Nanobody edits against a nicotinamidase-related amidase

The target is a nicotinamidase-related amidase from Actinomycetes: MTHTDRVGTTTLLEIDWQNWIADIGHDRSAADRAREVRHAARVRGWPVVCTRYLSRDPADQPRFDPDSPAASFLTGLGPEPGDPVVTKHDRDIFDVPETASVLARLGTDRLVLTGVMTDHGVALAARAAAARGLAVTVVADACAATSAGAHDDTLAGLRAAGAQVLGTAELVSR

The starting nanobody, numbered sequentially rather than by an antibody scheme: QVQLQESGGGLVQAGGSLRLSCAASGSISEINDMGWYRQAPGKQREFVAISGRTSILYAGSVKGRFTISRDNAKNTVYLQMNSLEPEDTAVYYCNVLAYPDNYWGQGTQVTVSA

A model of the two together, with the target as the first chain:
């Protein structure tokens, strides 16, 4: 049973909620907010897509070895059965052709972003999604960057570029 | 930029100990990890130990014998190497991660004779 008007599908895209990356973020409580956003997404029937960053740089071993605990998803932020997972080796998930295919198959009109890092993978995904005509929402307190300053500056830039930037509480109350 | 200087390498008999140190200087943003890698002749560079914000990681081959530590006030990382074996012979490289950038030292030779 779908609505007959042009109400699009909202997809939650969770960027790189992996143990090591989350640990170096400026706000370690952002993962708790991301879990709240995921719960709300499940209740609303929004598809959830997880990304995984696996650097190919030898200097990043063992942090990004697929068998390393450092590269594993945080509890409660990994894929459940049926959740798409897109693996990237560079920062921008939209450089991976599978990303566009997954979102198209899901009928995605709006992308809601949580993840790490705000100023790297999240920002790149937000900008790339907007360039492709998707509406973009970034959940500010469910993202973390290398510093609070980088976080705030990046979000201000994304807002100025047309992304919706809001908190978990606001998102969940809609 | 960031300059890294290793010291403490040398020649030691099997069963001996060495302590490596690496001081980071220059324009350093927030350092996330400091660590050690090594490269034996004809081999690829391999991970030895990393000291991160909340955790310390060791390669399986050195666990129990090597201890990493750091002095954040001096931006210096140390590697205490005990019970050295000939297979520990390598050039040891200091690594500093200030995400997303990795910085490397010039290396210090460790040679363990039988």
């Amino acid at each position: 049973m779908t609505h007959t008007d042009r109400v699009g599908t909202t997809t939650l895209l969770e960027i790189d909620w992996q143990n090591w990356i989350a640990d170096i973020g400026h706000d370690r409580s952002a993962a708790d907010r991301a879990r709240e956003v995921r719960h709300a997404a499940r209740v609303r029937g929004w598809p959830v897509v997880c990304t995984r960053y696996l650097s190919r740089d030898p200097a990043d071993q063992p942090r990004f070895d697929p068998d390393s605990p450092a590269a594993s998803f945080l509890t409660g932020l990994g894929p459940e059965p049926g959740d798409p997972v897109v693996t990237k080796h560079d920062r921008d998930i939209f450089d991976v052709p599978e990303t566009a295919s997954v979102l198209a198959r899901l009928g995605t009109d709006r992308l809601v972003l949580t993840g790490v890092m705000t100023d790297h993978g999240v920002a790149l995904a937000a900008r790339a999604a907007a360039a492709r005509g998707l509406a973009v929402t970034v959940v500010a307190d469910a993202c973390a960057a290398t510093s609070a300053g980088a976080h705030d500056d990046t979000l201000a830039g994304l807002r100025a570029a047309g992304a919706q930037v809001l908190g978990t509480a606001e998102l969940v109350s809609r | 930029q960031v300059q890294l200087q290793e010291s403490g390498g040398g020649l030691v008999q099997a069963g001996g100990s060495l302590r490596l140190s690496c001081a980071a200087s220059g324009s350093i943003s927030e350092i996330n990890d400091m660590g050690w890698y090594r490269q034996a002749p004809g081999k690829q560079r391999e991970f030895v130990a990393i000291s991160g914000r909340t955790s310390i990681l060791y390669a399986g081959s050195v666990k129990g014998r090597f201890t990493i530590s750091r002095d954040n006030a001096k931006n210096t990382v140390y590697l205490q190497m005990n019970s050295l074996e000939p297979e520990d012979t390598a050039v040891y490289y200091c690594n500093v991660l200030a995400y997303p950038d990795n910085y490397w030292g010039q290396g210090t030779q460790v040679t363990v004779s039988a």

Every structure and outcome here is computed rather than measured, with each effect drawn from a comparison of predicted interfaces.

Consider T54G+Y99R. Does it raise, lower or preserve binding relative to the starting design, our current lead? Prediction: it lowers it sharply. In the lead, CDR2 Thr54 hydrogen-bonds to target Asp23. CDR3 Tyr99 lies against target Trp20, Ile24, Met117, His120 and Thr146 and hydrogen-bonds to Arg91. Glycine removes a hydroxyl, while arginine brings charge to a largely nonpolar patch. Either could hurt, but the candidate cannot be placed reliably enough to tell. The lead stands.

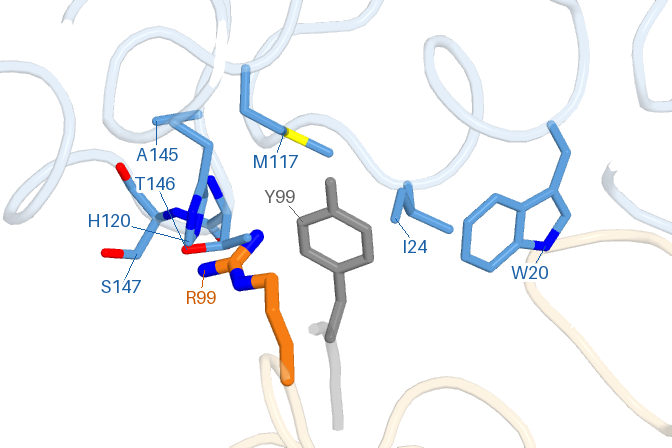
Y99R laid onto the lead's pose, with the old side chain gray, the new one orange and target residues, including Trp20, Met117 and His120, blue. Here and below, any dashes link polar atoms that lie close in one sampled model; some don't hold up in repeat predictions, and the text doesn't count them.

Does E30Y+L97D damage binding? Prediction: it does, severely. The binder's Glu30, in CDR1, only grazes target Thr146, whereas its Leu97, in CDR3, rests against target Trp20 and Arg63. No dependable pose emerges, but burying a carboxylate where leucine sat is a plausible cost, even with an arginine nearby. Neither edit is kept.

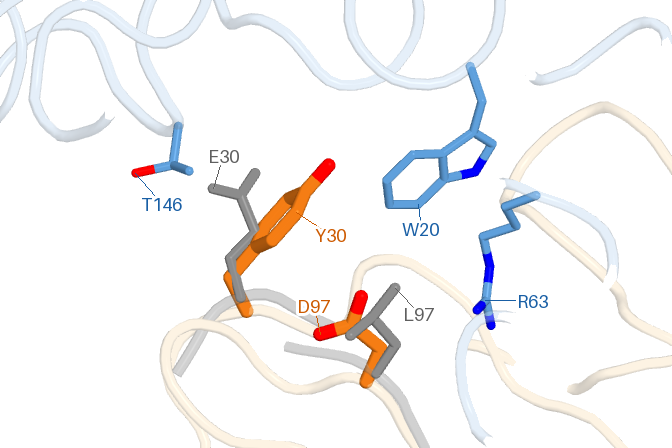
L97D+E30Y laid onto the lead's pose, with target Trp20, Arg63 and Thr146.

What is the verdict on N32W+D33I: tighter, looser or the same? Prediction: looser. In CDR1, Asn32 just brushes target Ile24, while Asp33 hydrogen-bonds to target Trp20 and forms a salt bridge with Arg63. Isoleucine can make neither bond, and tryptophan adds considerable bulk next door. The candidate's placement is uncertain, and it is set aside.

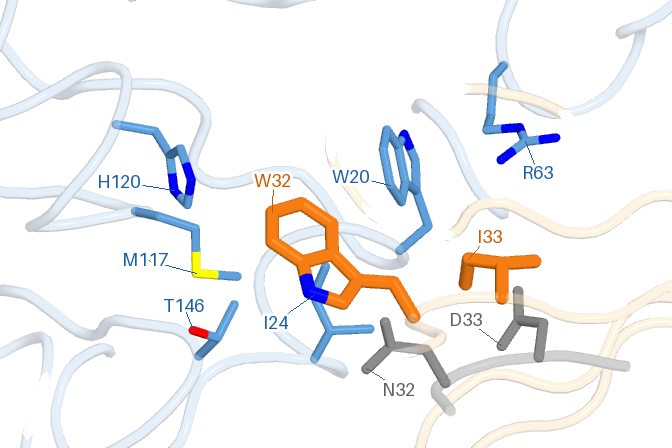
N32W+D33I with target Trp20, Ile24 and Arg63.

With D33S+R53E, would the binder hold on more firmly? Prediction: no, far less firmly. The lead's Arg53, in CDR2, hydrogen-bonds to the backbone of target Asp23 and lies against the like-charged Arg28. Glutamate might relieve that repulsion, but it also brings negative charge near Asp23, and serine at binder position 33 gives up the salt bridge. No trustworthy pose distinguishes these possibilities, and the lead is unchanged.

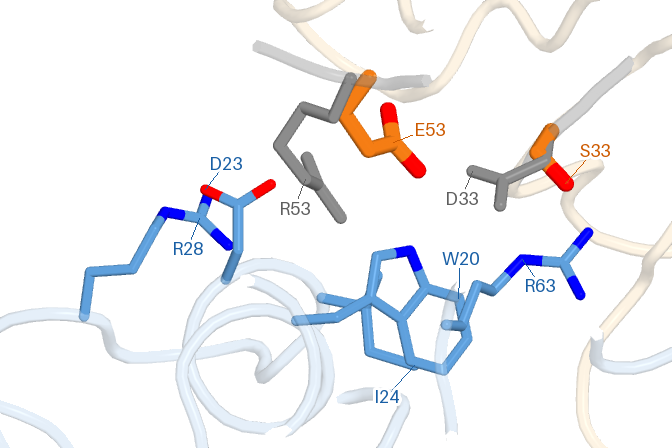
R53E+D33S laid onto the lead's pose, with target Trp20, Asp23, Arg28 and Arg63.

Suppose R53M+T54Y is introduced. What happens to binding? Prediction: it decreases. Both CDR2 residues originally hydrogen-bond to target Asp23. Methionine has no side-chain donor, and tyrosine holds its hydroxyl much farther out than threonine does. Losing those short polar links is a reasonable guess, though the new arrangement is unresolved. The pair is dropped.

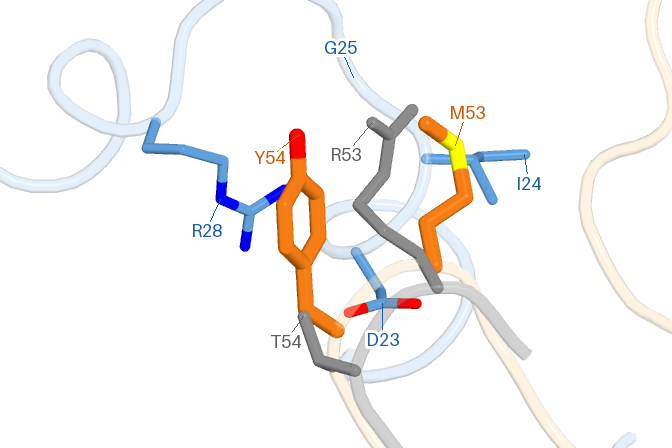
R53M+T54Y with target Asp23, Ile24, Gly25 and Arg28.

Would D33W+Y99G tighten or loosen the grip? Prediction: it would loosen it greatly. The binder loses both the carboxylate that pairs with target Arg63 and the ring that spans the patch around target Trp20 and Met117. A new aromatic residue in CDR1 apparently cannot compensate, and no convincing pose is found. We keep the lead.

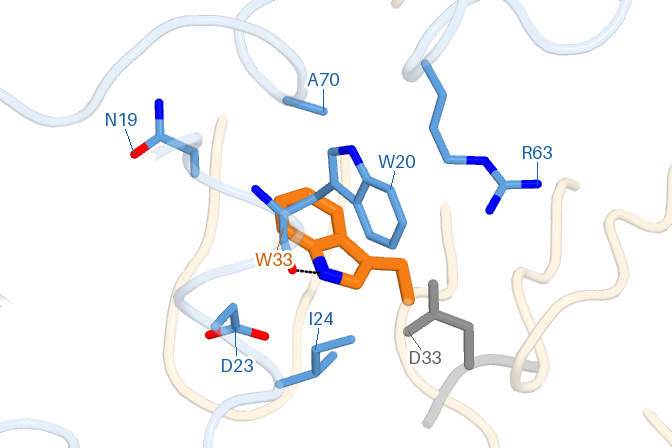
D33W with target Trp20, Asp23, Ile24 and Arg63.

Consider D33E+I50Y. Does binding rise, fall or hold? Prediction: it falls. Glutamate keeps the charge of binder Asp33 but reaches one carbon farther. Tyrosine enlarges CDR2 Ile50, which only skims target Gln61, Pro62 and Arg63. Misplaced charge or crowding could be responsible, but the pose is too uncertain to say. Both edits are discarded.

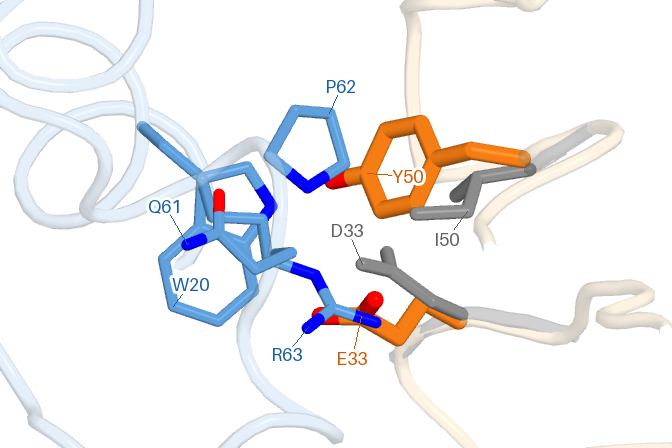
D33E+I50Y laid onto the lead's pose, with target Trp20, Gln61, Pro62 and Arg63.

Is L97K+N102Y harmful to binding? Prediction: it is, and binding suffers badly. Lysine puts positive charge where binder Leu97 meets target Trp20 and the positive Arg63. Tyrosine replaces CDR3 Asn102, which touches target Ala59 and hydrogen-bonds to Asp60. This candidate also lacks a reliable pose and is dropped. Both charges have now appeared at position 97 in losing pairs, suggesting a preference for nonpolar side chains.

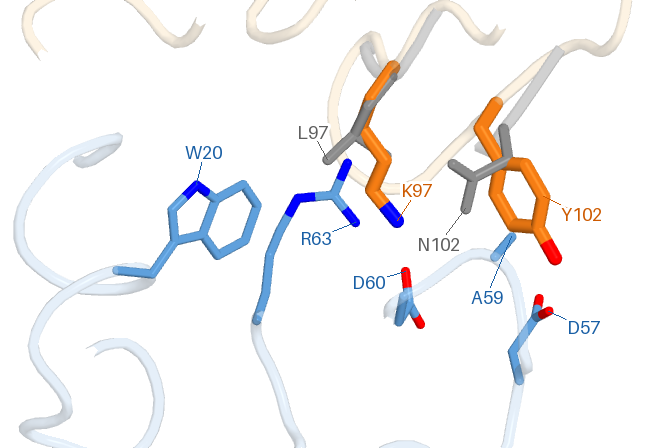
L97K+N102Y laid onto the lead's pose, with target Trp20, Ala59, Asp60 and Arg63.

Is binding with N32Q+Y99E tighter, looser or the same? Prediction: much looser. Glutamine modestly lengthens a binder residue that hardly meets target Ile24. Glutamate might in principle pair with target Arg91, but it cannot cover the nonpolar surface as binder Tyr99 does. That makes the lost ring the likelier cause, although the new contacts are unknown. The lead remains.

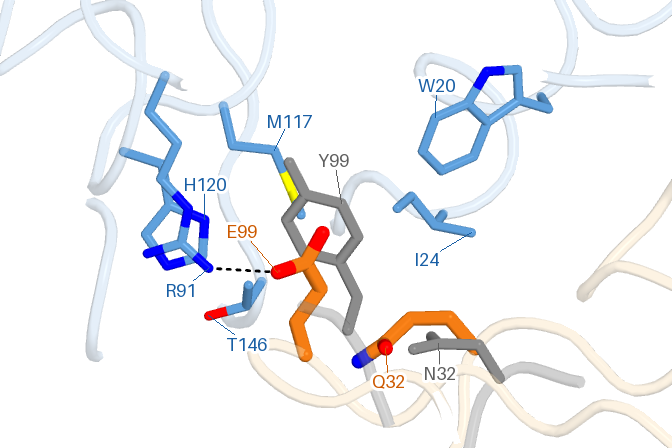
Y99E+N32Q with target Trp20, Ile24, Arg91, Met117 and His120.

Would a binder carrying E30V+P100G hold the target more firmly? Prediction: no, much less firmly. Binder Glu30 makes little contact, but CDR3 Pro100 sits against target Arg91 and His120. Glycine removes that surface and may free the backbone next to binder Tyr99. With two edits and no settled pose, this remains an inference. Neither goes forward.

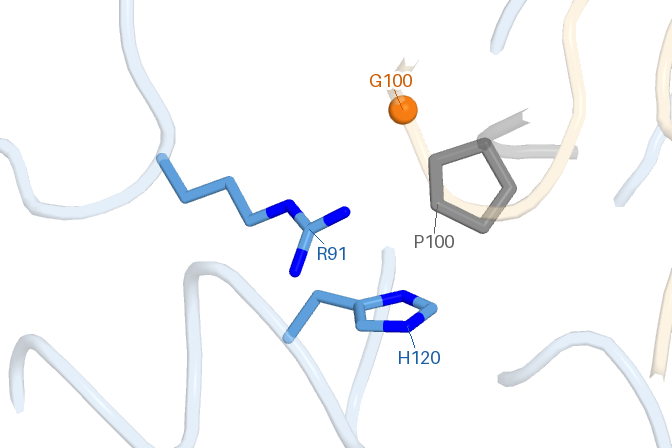
P100G with target Arg91 and His120.

What happens to binding if N32G+L97M goes in? Prediction: it increases greatly. Binder Gly32 still only brushes target Ile24, and Met97 meets target Trp20 and Arg63 just as leucine did. Elsewhere, framework Tyr37 trades hydrogen bonds to the backbone of target Ala59 and Gln61 for one to Asp60. Binder Arg53 gains a backbone hydrogen bond to target Asp23, while binder Thr54 loses some contact with that aspartate and binder Asp33 moves closer to its like charge.

These shifts do not obviously explain so large a gain. Glycine's backbone freedom or methionine's flexibility may let the binder settle better, but neither can take the credit alone. This candidate becomes the current lead.

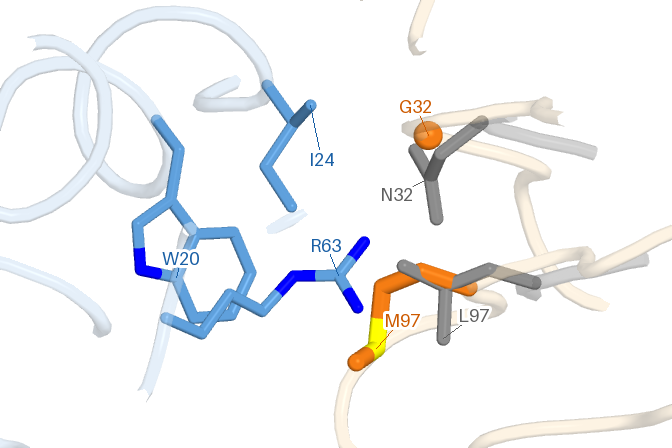
L97M+N32G with target Trp20, Ile24 and Arg63.

Would R53K+S55I tighten or loosen the grip? Prediction: it would tighten it. Binder Lys53 keeps the backbone hydrogen bond to target Asp23 and the contact with Ile24, while its other hydrogen bond moves from the backbone of Ile24 to that of Gly25. In the same loop, Ser55 scarcely reached target Asp23, whereas Ile55 lies against both Asp23 and Asn19. Binder Leu57 also gains contact with target Ala70. CDR2 seems to cover more surface while keeping its polar links, and both edits join the current lead.

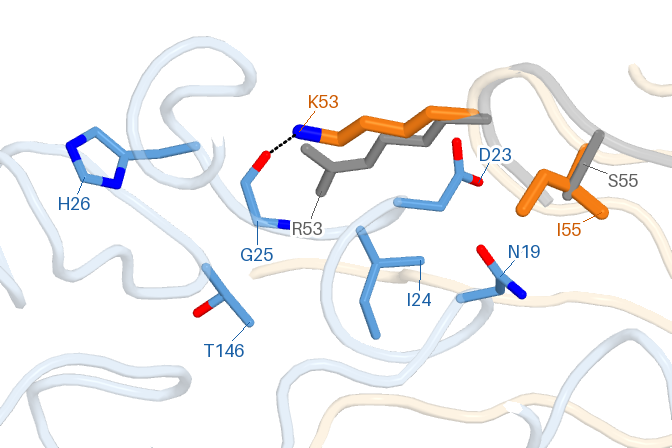
R53K+S55I with target Asn19, Asp23, Ile24 and Gly25.

Consider T54R+Y99T. Is binding raised, lowered or preserved? Prediction: it is lowered steeply. In this lead, binder Thr54 hydrogen-bonds to target Asp23 and Arg28. Arginine gains a salt bridge with Asp23 but presses against the like-charged Arg28. Binder Thr99 retains only target His120 from tyrosine's broad footprint, and neighboring Pro100 loses its own contact with that histidine. The new salt bridge apparently cannot offset these costs, so the lead stays.

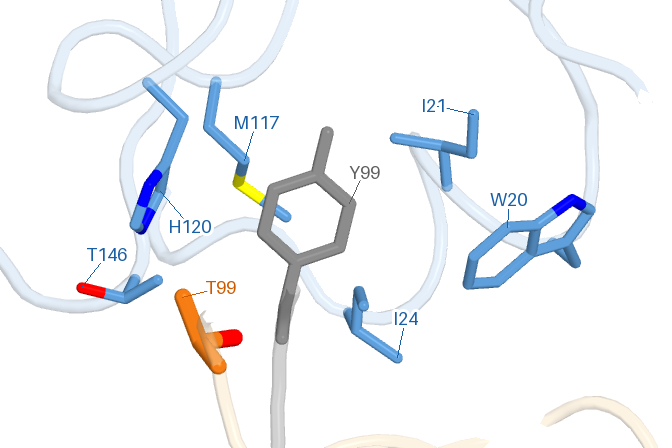
Y99T with target Trp20, Ile24, Met117, His120 and Thr146.

Does T54R+I55Y damage binding? Prediction: it does, heavily. Binder Arg54 forms a salt bridge with target Asp23 and touches Asn19, but threonine's hydrogen bonds are gone. Binder Tyr55 lies against target Pro69 and Ala70 instead of Asn19 and Asp23. Binder Lys53 loses its backbone bond to target Asp23 and its contact with Ile24. The larger side chains seem to unseat CDR2, and even a further salt bridge, from binder Glu30 to target Arg28, does not rescue the candidate. It is set aside.

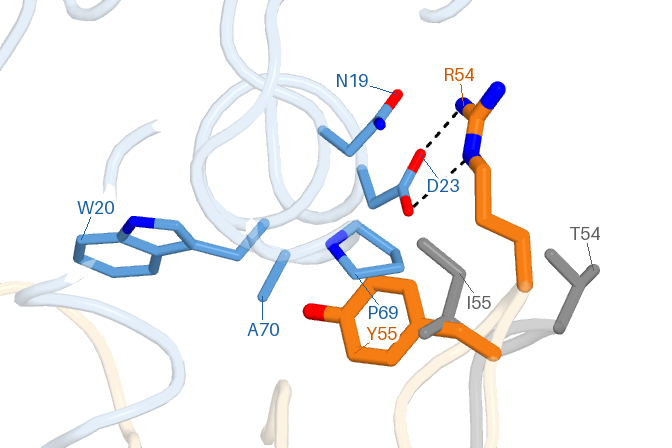
I55Y+T54R with the old binder laid onto the new pose, beside target Asn19, Asp23, Pro69 and Ala70.

What is the verdict on L57F+D101T: tighter, looser or the same? Prediction: about the same. In CDR2, Phe57 meets target Pro69 and Ala70 as leucine did. In CDR3, Asp101 only grazed target Arg91, and threonine makes no lasting contact. Binder Ile50 picks up target Pro62, while binder Tyr37 loses Ala59. Both edited positions appear to have some latitude, but the lead is retained.

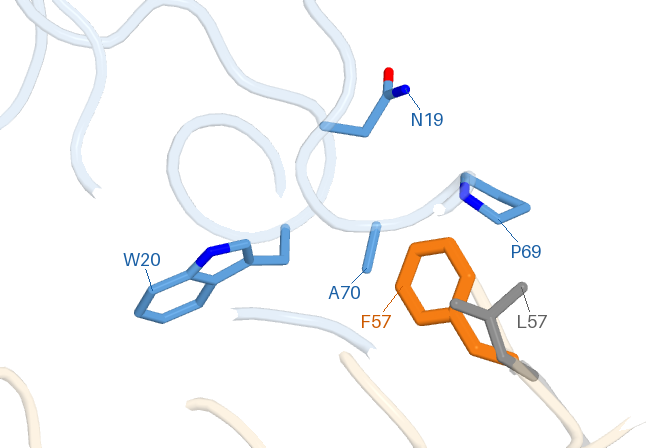
L57F with target Asn19, Trp20, Pro69 and Ala70.

With M97I+N102S, would the hold be firmer? Prediction: no, about as firm as before. Binder Ile97 keeps target Arg63 but loses Trp20, and binder Ile50 gains Pro62. Binder Asn102 now makes only glancing contact with target Asp60 and Arg63, so serine gives up little by making no steady contact. Position 97 thus seems to accept several nonpolar shapes. The lead does not change.

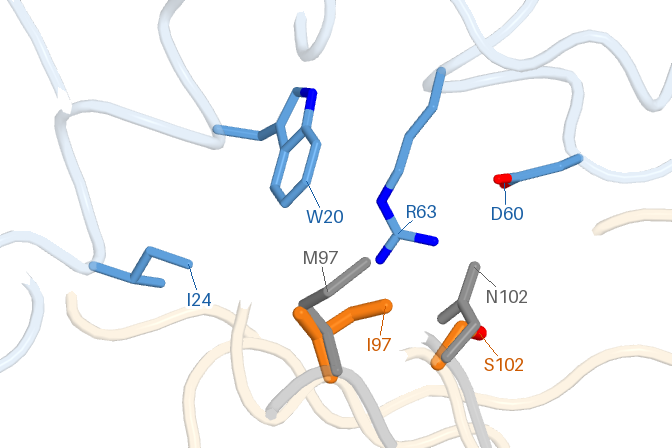
M97I+N102S with target Trp20, Asp60 and Arg63.

Suppose we introduce I55Y+N102R. What becomes of binding? Prediction: it drops markedly. Binder Tyr55 keeps target Asn19 and reaches Trp20 and Ala70 but leaves Asp23, and binder Lys53 again loses target Ile24. Binder Arg102 forms a salt bridge with target Asp60 while lying against the positive Arg63. Disturbance of CDR2 and charge repulsion are both plausible causes, despite the added contacts. Neither edit is kept.

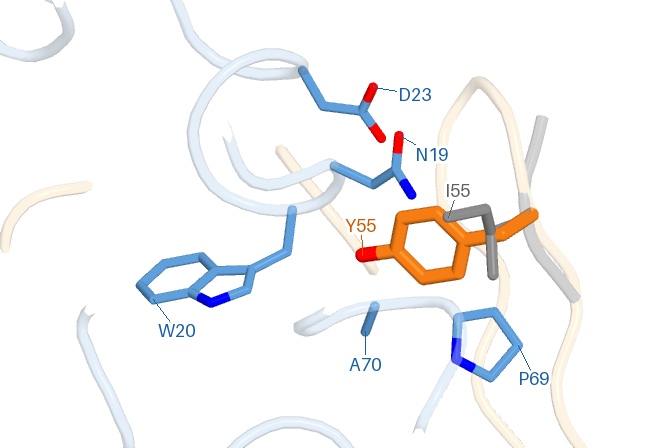
I55Y with the old binder laid onto the new pose, beside target Asn19, Trp20, Asp23 and Ala70.

The best design overall carries N32G+R53K+S55I+L97M. It has a confidently modelled interface and is predicted to bind far better than the start: QVQLQESGGGLVQAGGSLRLSCAASGSISEIGDMGWYRQAPGKQREFVAISGKTIILYAGSVKGRFTISRDNAKNTVYLQMNSLEPEDTAVYYCNVMAYPDNYWGQGTQVTVSA

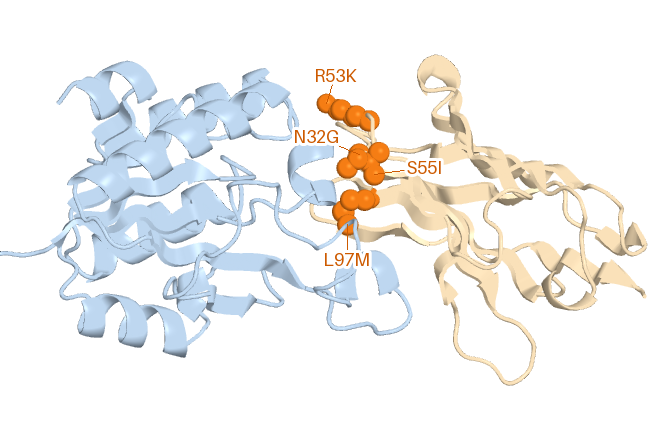
The final complex, with the target pale blue, the binder pale orange and the side chains that differ from the start as orange spheres.

What, then, does this target want? Since every edit came in a pair, preferences at single positions are inferences. In CDR3, the predictions favor Tyr99 spread across target Trp20, Ile24, Met117, His120 and Thr146, with Pro100 against target Arg91 and His120. Every candidate replacing either is predicted to bind far worse. Binder position 97 suits a nonpolar side chain beside target Trp20 and Arg63, methionine in the best design.

In CDR1, the predictions favor Asp33 paired with target Arg63, preceded by a small, flexible Gly32. In CDR2, they favor Lys53 bonding to the target's backbone, a short polar Thr54 engaging target Asp23 and Arg28, and a compact nonpolar Ile55 against target Asn19 and Asp23. Leucine or phenylalanine at binder position 57 covers target Pro69 and Ala70. Framework Tyr37, Arg45 and Phe47, never edited here, meet the target stretch from Ala59 to Pro62.

The predictions argue against charge at binder position 97, replacing Asp33 even with glutamate, and bulky side chains at 54 or 55. They also warn against arginine at binder position 54 or 102, where the target's inviting aspartate has an arginine of its own close by.